# Binding a strand and a helix on a RidA family protein

Our site centers on a leucine at the end of a helix, right beside a strand whose backbone is open for pairing. It belongs to our target, a RidA family protein from a Cryomorphaceae bacterium. Every structure and outcome here is a prediction, with no measured affinity behind it.

The target: MTKKLDFPFSDATIVNNVIYVAGQVGNIPGTNELVPGGIKEETKQTMKNIEGVLLALGSSMDKVFKCTCMLSDISEWGQMSEEYIKFFKDGKRPSRSAFAGTGLALGAKVEIECWAIK

The starting minibinder, 73 residues long: MRYRLEPDPDPRYDYKIYVYDDNDNEVLIASYKISKGGIKRARIDEVLPGADEFEAFRIAQRVAEELARRLSQ

Computed backbone of the complex, before any changes:
């Protein structure tokens, strides 16, 4: 397993019982390599990476109350959303903002940050 | 599964926690900053993808919380 590069930030911080998960991309866990397969596969892995961080802090996807989704190409919004929504139970979808920018870390198609209650 | 921990050489964190499966494969390495109020920061350093990673995350979390509890005592 390739060791993850040392980034200039933590994967999450906790302030006043709120977990702030840093923006995650669809990298293979423990590496800086993005999963193959395009926007749907990158979104799926991004959400799994967020879930892993939450579990490492004693939380879960059910406790997520806000996400911000960042895309490199706004035309992929629909495909991203299709995969994203699978990670939340009906009635427990967090508030969400989504937008596109000029580029993301590692050349990712999507980067997602989520906030959760501990 | 089993774990070990060591002081983290990175000054942003206090402990590095290593989790192993029953075959001694390193499943997870995670770094934690702790305080009397609990976990303050975390970074997932390495993960071996697979069914055991879910359990490994929970073990690391439990160990980190126990270390924080000891600071409160």

That leucine is target L57. The binder's fourth strand pairs with target D11, A12 and I14, while its helix lies across target G52, L55, A56 and L57. Each trial mutates the best binder so far, which we call the working design. Residues are the binder's unless I assign them to the target.

## The paired strand and its neighboring loop

Trial 1 makes K40R and R43Q. K40 shares a backbone hydrogen bond with target I14, and R43 forms a salt bridge with target D6. Predicted affinity hardly moves. R40 keeps the backbone bond, and Q43 gives up a bridge that seems dispensable here.

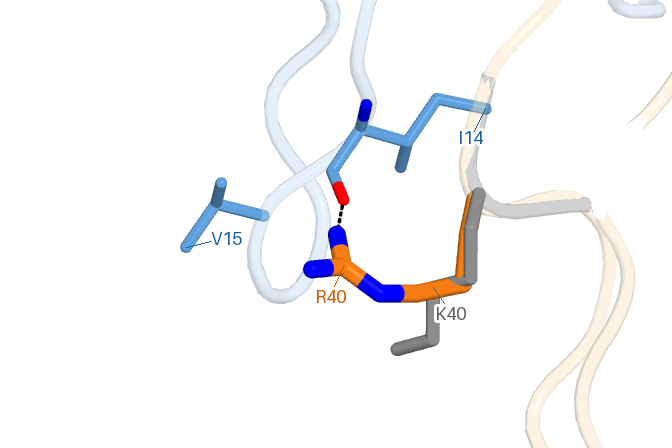
K40R near target I14 and V15, with the old side chain gray, the new one orange and target residues blue. Here and below, any dashes link polar atoms that lie close in one sampled model; some don't hold up in repeat predictions, and the text doesn't count them.

Trial 2, R12K, replaces a loop arginine that bridges to target D6 and hydrogen-bonds to the backbone of target F7. By the model, binding is about as likely as before. K12 only grazes target F7, so those bonds probably add little.

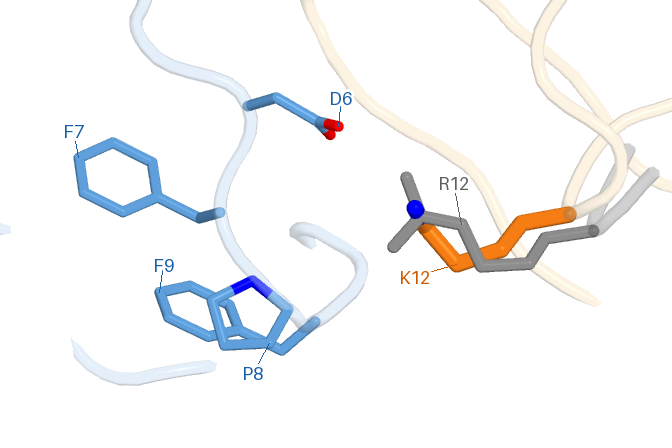
R12K beside target D6, F7, P8 and F9.

Trial 3, K40E with R43M, returns to the partners of target I14 and D6. Predicted affinity stays about level, and we keep the starting design. M43 rests against target S10 and D11. E40 retains its bond despite the reversed charge, presumably because that bond uses only backbone atoms.

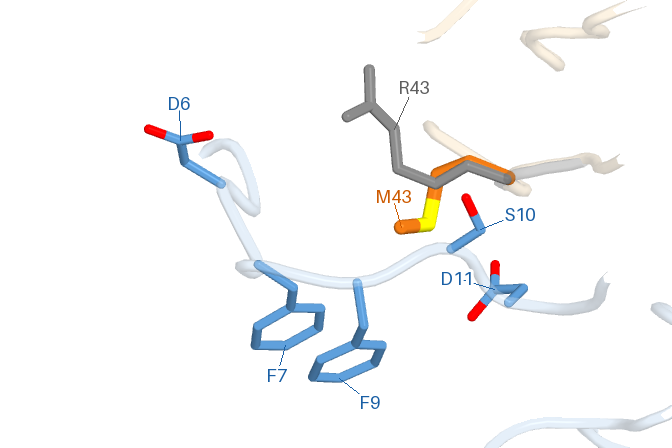
R43M with target D6, S10 and D11.

Trial 4 is R41S, where the arginine lies against target S10 and T13. Predicted affinity rises, and S41 joins the working design. Serine touches only target T13, so added contact cannot explain the gain. Perhaps a short side chain gives up less freedom on binding.

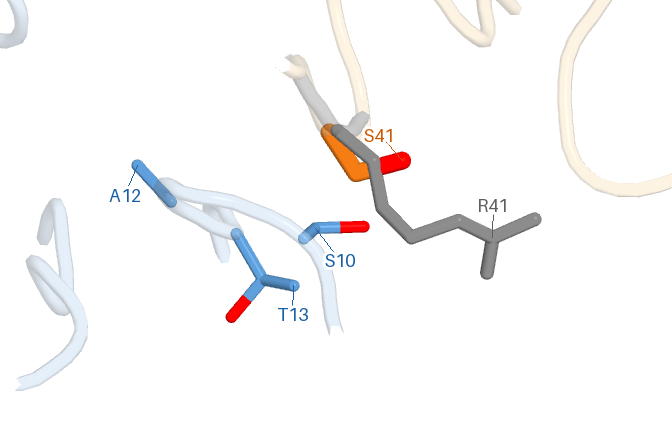
R41S next to target S10, A12 and T13.

## Where strand and helix share the site

Trial 5 combines R43L, at the bridge to target D6, with Q61H, where glutamine covers target A56, L57 and G58. Predicted affinity is far lower. The binder moves to another surface, with L43 against target F99 and H61 brushing target I74 and S75. This pair alone cannot tell us which mutation is responsible.

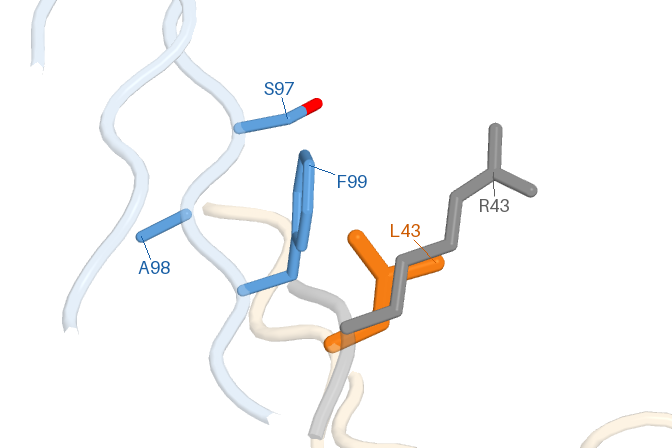
R43L near target S97, A98 and F99, with the old binder laid onto the new pose.

Trial 6 makes Q61H alone, at that same end of the target helix. It is predicted to weaken binding. The binder shifts, and H61 keeps only target L57. I39 and A42 lose that leucine, and Y32 loses its hydrogen bond to target A56. The rigid ring may fit poorly in this setting.

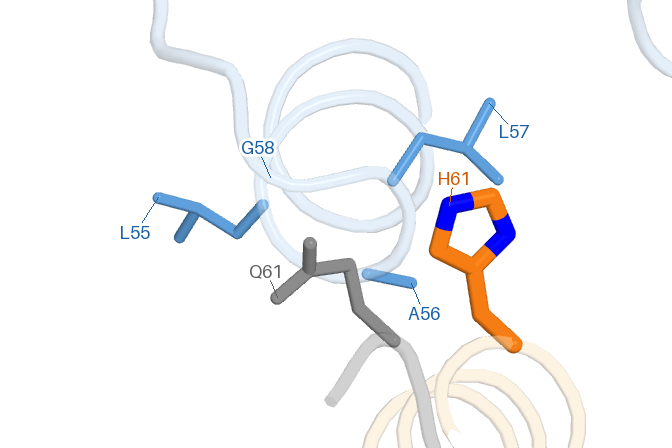
Q61H beside target L55 through G58.

Trial 7 takes the other half, R43L, again replacing the partner of target D6. Predicted affinity falls, so neither mutation is kept. The binder docks differently, with L43 on target T13. Since glutamine and methionine were tolerated, I suspect leucine's branched shape, or a greater need for the bridge once R41 is gone.

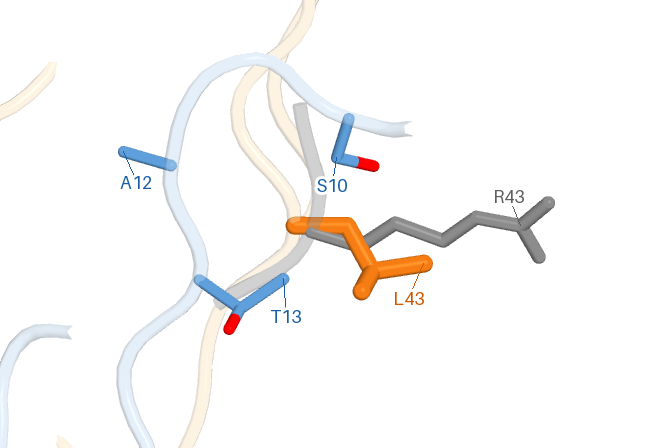
R43L near target S10, A12 and T13, with the old binder laid onto the new pose.

Trial 8 brings I39Y and V47N. I39 nestles against target I14 and L57, and V47 meets target P29. The pair is predicted to destabilize the complex severely, and the model cannot place the binder reliably. Tyrosine may crowd its niche, or polar asparagine may suit the proline poorly.

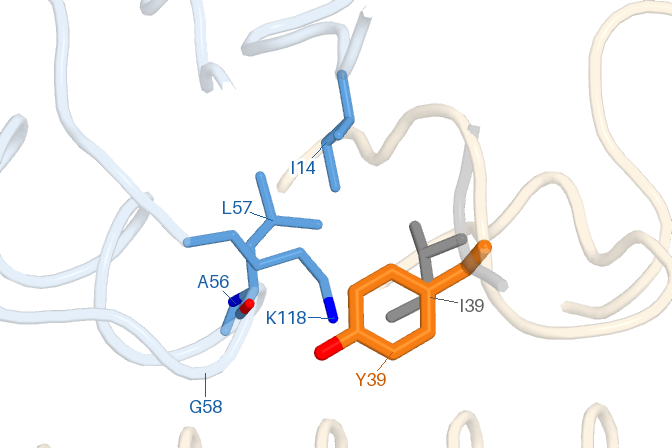
I39Y among target I14, L57 and K118.

Trial 9 makes I39A and E46A, trimming the same isoleucine and a glutamate that just reaches target M1. Predicted affinity is essentially unchanged, and the working design stands. A39 only skims target I14, L57 and K118, and A46 skims target G30. Apparently, close packing at position 39 is optional.

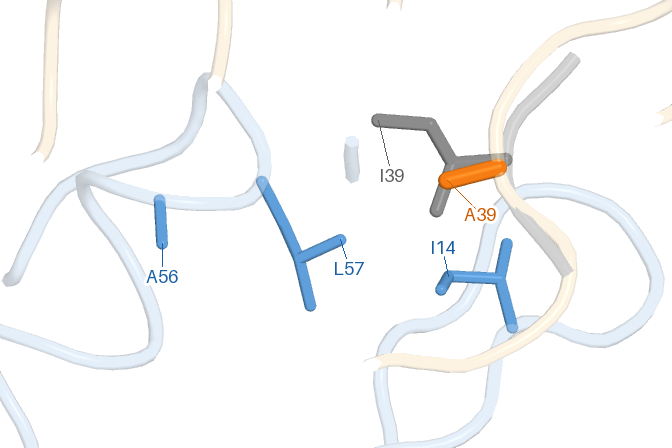
I39A with target I14, A56 and L57.

## The helix face and the strand alongside

Trial 10 pairs F54T with Q61H. F54 lies over target E51, G52 and L55, and Q61 over target A56 through G58. Predicted affinity is higher, and both mutations carry forward. T54 keeps target L55, H61 holds all the glutamine's partners, and I44 now reaches target V53. Because Q61H alone was unfavorable, F54T makes the difference in this background, perhaps by letting the helices settle together.

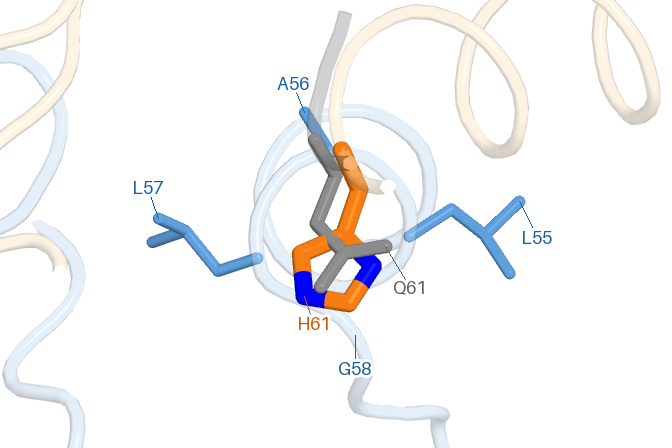
Q61H against target L55, A56, L57 and G58.

Trial 11 introduces V47E, opposite target P29, and F57K, where the ring covers target G52, L55 and A56. By the model, this variant is much less likely to bind, and no dependable arrangement emerges. Both mutations put charge against nonpolar surface, so either could be costly.

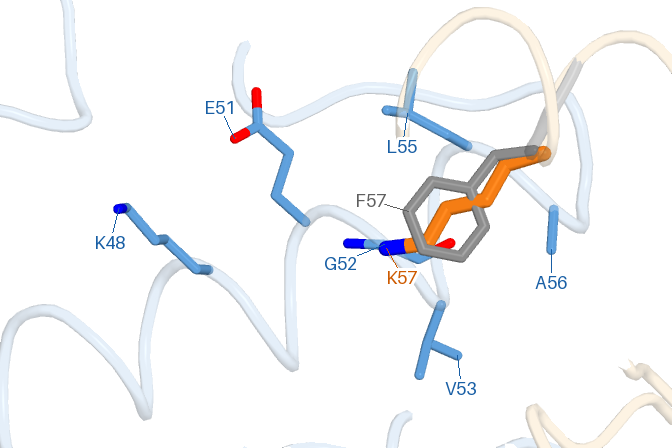
F57K near target G52, L55 and A56, with the variant laid onto the earlier pose.

Trial 12 makes E46T and F57Y. E46 now grazes target G30, while F57 covers the same helix patch. Together they are predicted to strengthen binding, and both enter the working design. T46 lightly touches target P29 and G30, and Y57 keeps the phenylalanine's partners. Glycine leaves room on a helix for a flat ring, but such similar contacts do not reveal which mutation helps.

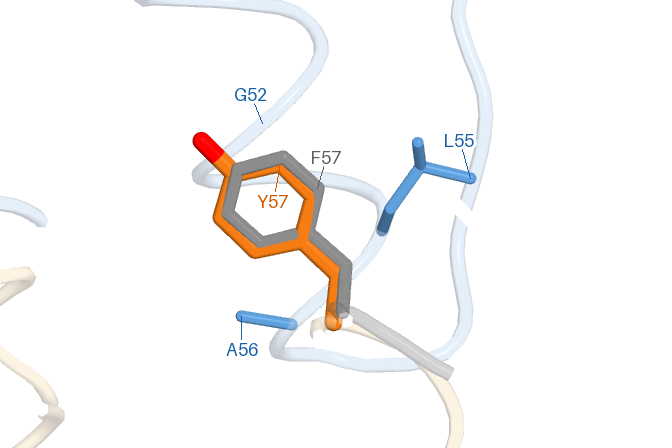
F57Y over target G52, L55 and A56.

Trial 13 is Y13V with A42S. Y13 hydrogen-bonds to target S10, while A42 pairs with the backbone of target D11 and A12 and touches target L57. Predicted affinity falls sharply, leaving the binder's position uncertain. Valine cannot make tyrosine's side-chain bond, and serine would bring a hydroxyl up to the leucine. Either might explain the loss.

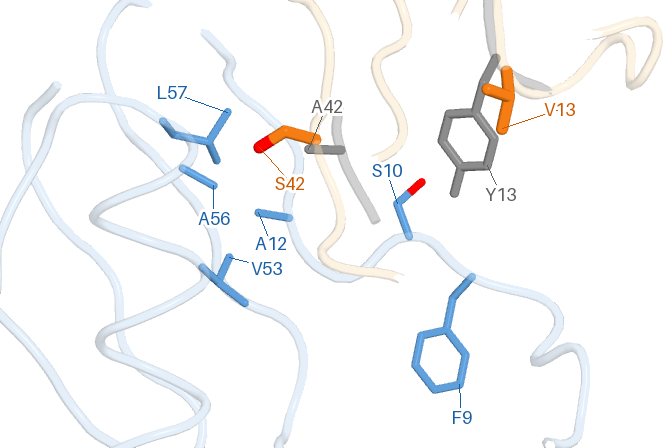
A42S and Y13V near target S10, A12 and L57, with the variant laid onto the earlier pose.

Trial 14 changes a single residue, Y57S, over target G52, L55 and A56. Predicted affinity is much lower, and the model finds no trustworthy placement. Here position 57 is isolated: serine is probably too small and polar to cover the patch.

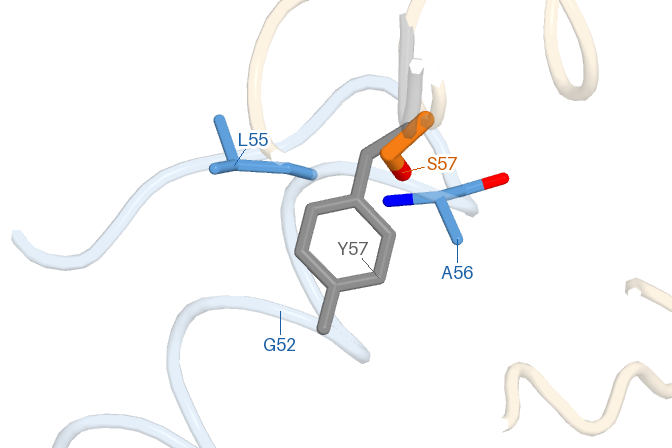
Y57S by target G52, L55 and A56, with the variant laid onto the earlier pose.

Trial 15, A42T with H61E, alters two neighbors of target L57, one on the strand and one on the helix. The mutations are predicted to weaken binding greatly, and no clear docking results. Threonine may be too bulky, or glutamate may be repelled by the carbonyls ending the target helix.

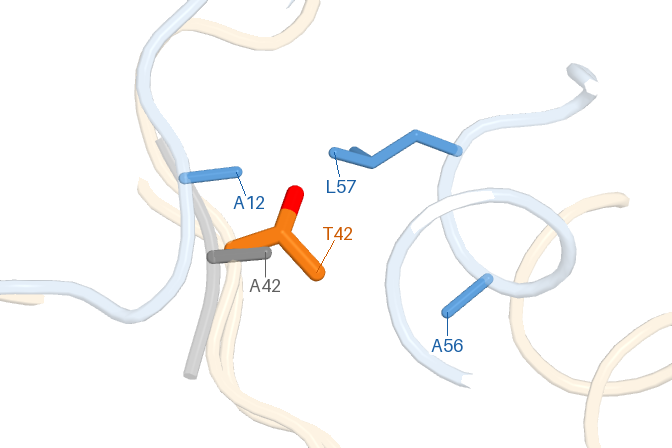
A42T near target A12, A56 and L57, with the variant laid onto the earlier pose.

Trial 16 makes K40F and I44V. K40 pairs with target I14, while I44 bonds through its backbone to target D11 and touches target V53. Predicted affinity is lower. Those contacts all survive, and more appear: F40 on target T13, Y32 on target A56 and R43 on target D11. The contacts leave this loss unexplained.

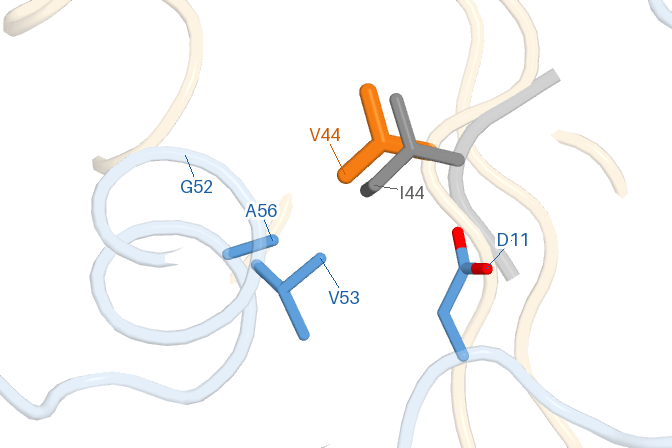
I44V with target D11, G52, V53 and A56.

Trial 17 combines I39M, against target I14 and L57, with Y57K, over target G52, L55 and A56. The pair is predicted to destabilize the complex substantially. K57 reaches the same patch, but M39 keeps only target L57. Despite some new contacts elsewhere, A42, I44 and V47 lose target L57, V53 and P29, respectively. Lysine may be a poor substitute for a ring, though methionine could contribute.

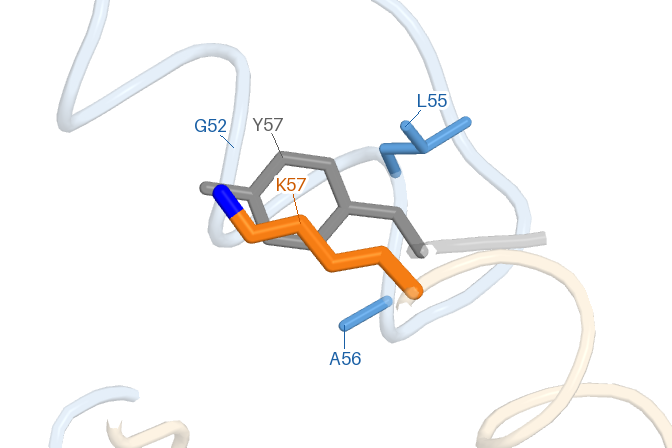
Y57K against target G52, L55 and A56.

## The whole interface

The best design comes from trial 12 and carries R41S, E46T, F54T, F57Y and Q61H. Its predicted affinity is far higher than the starting design's, and its interface is modelled with confidence.

Its sequence: MRYRLEPDPDPRYDYKIYVYDDNDNEVLIASYKISKGGIKSARIDTVLPGADETEAYRIAHRVAEELARRLSQ

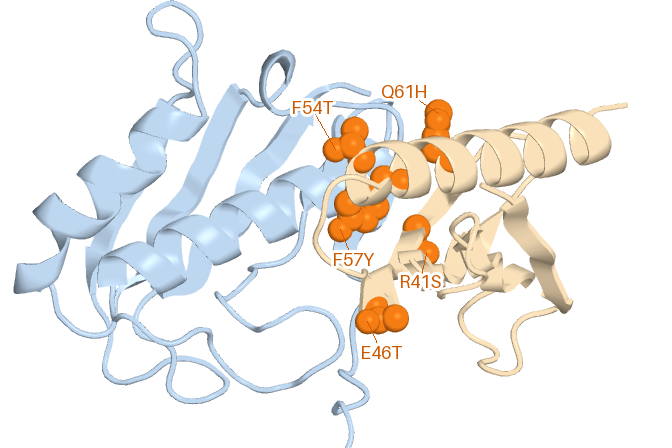
The final complex, with the target pale blue, the binder pale orange and side chains that differ from the start as orange spheres.

So what does this target want? The predictions favor a strand whose backbone, at positions 40, 42 and 44, bonds to target I14, A12 and D11, together with an aromatic ring at 57 over target G52, L55 and A56. They prefer serine to arginine at 41, and favor histidine at 61 when threonine replaces phenylalanine at 54.

Less certainly, since the evidence comes from paired mutations, they favor keeping alanine at 42, isoleucine at 44, valine at 47 and tyrosine at 13. Either salt bridge to target D6 looks expendable in the starting design, although leucine at 43 lowers predicted affinity alongside S41. Above all, the predictions argue against losing the ring at 57, and they suggest caution with added charge or bulk around target L57.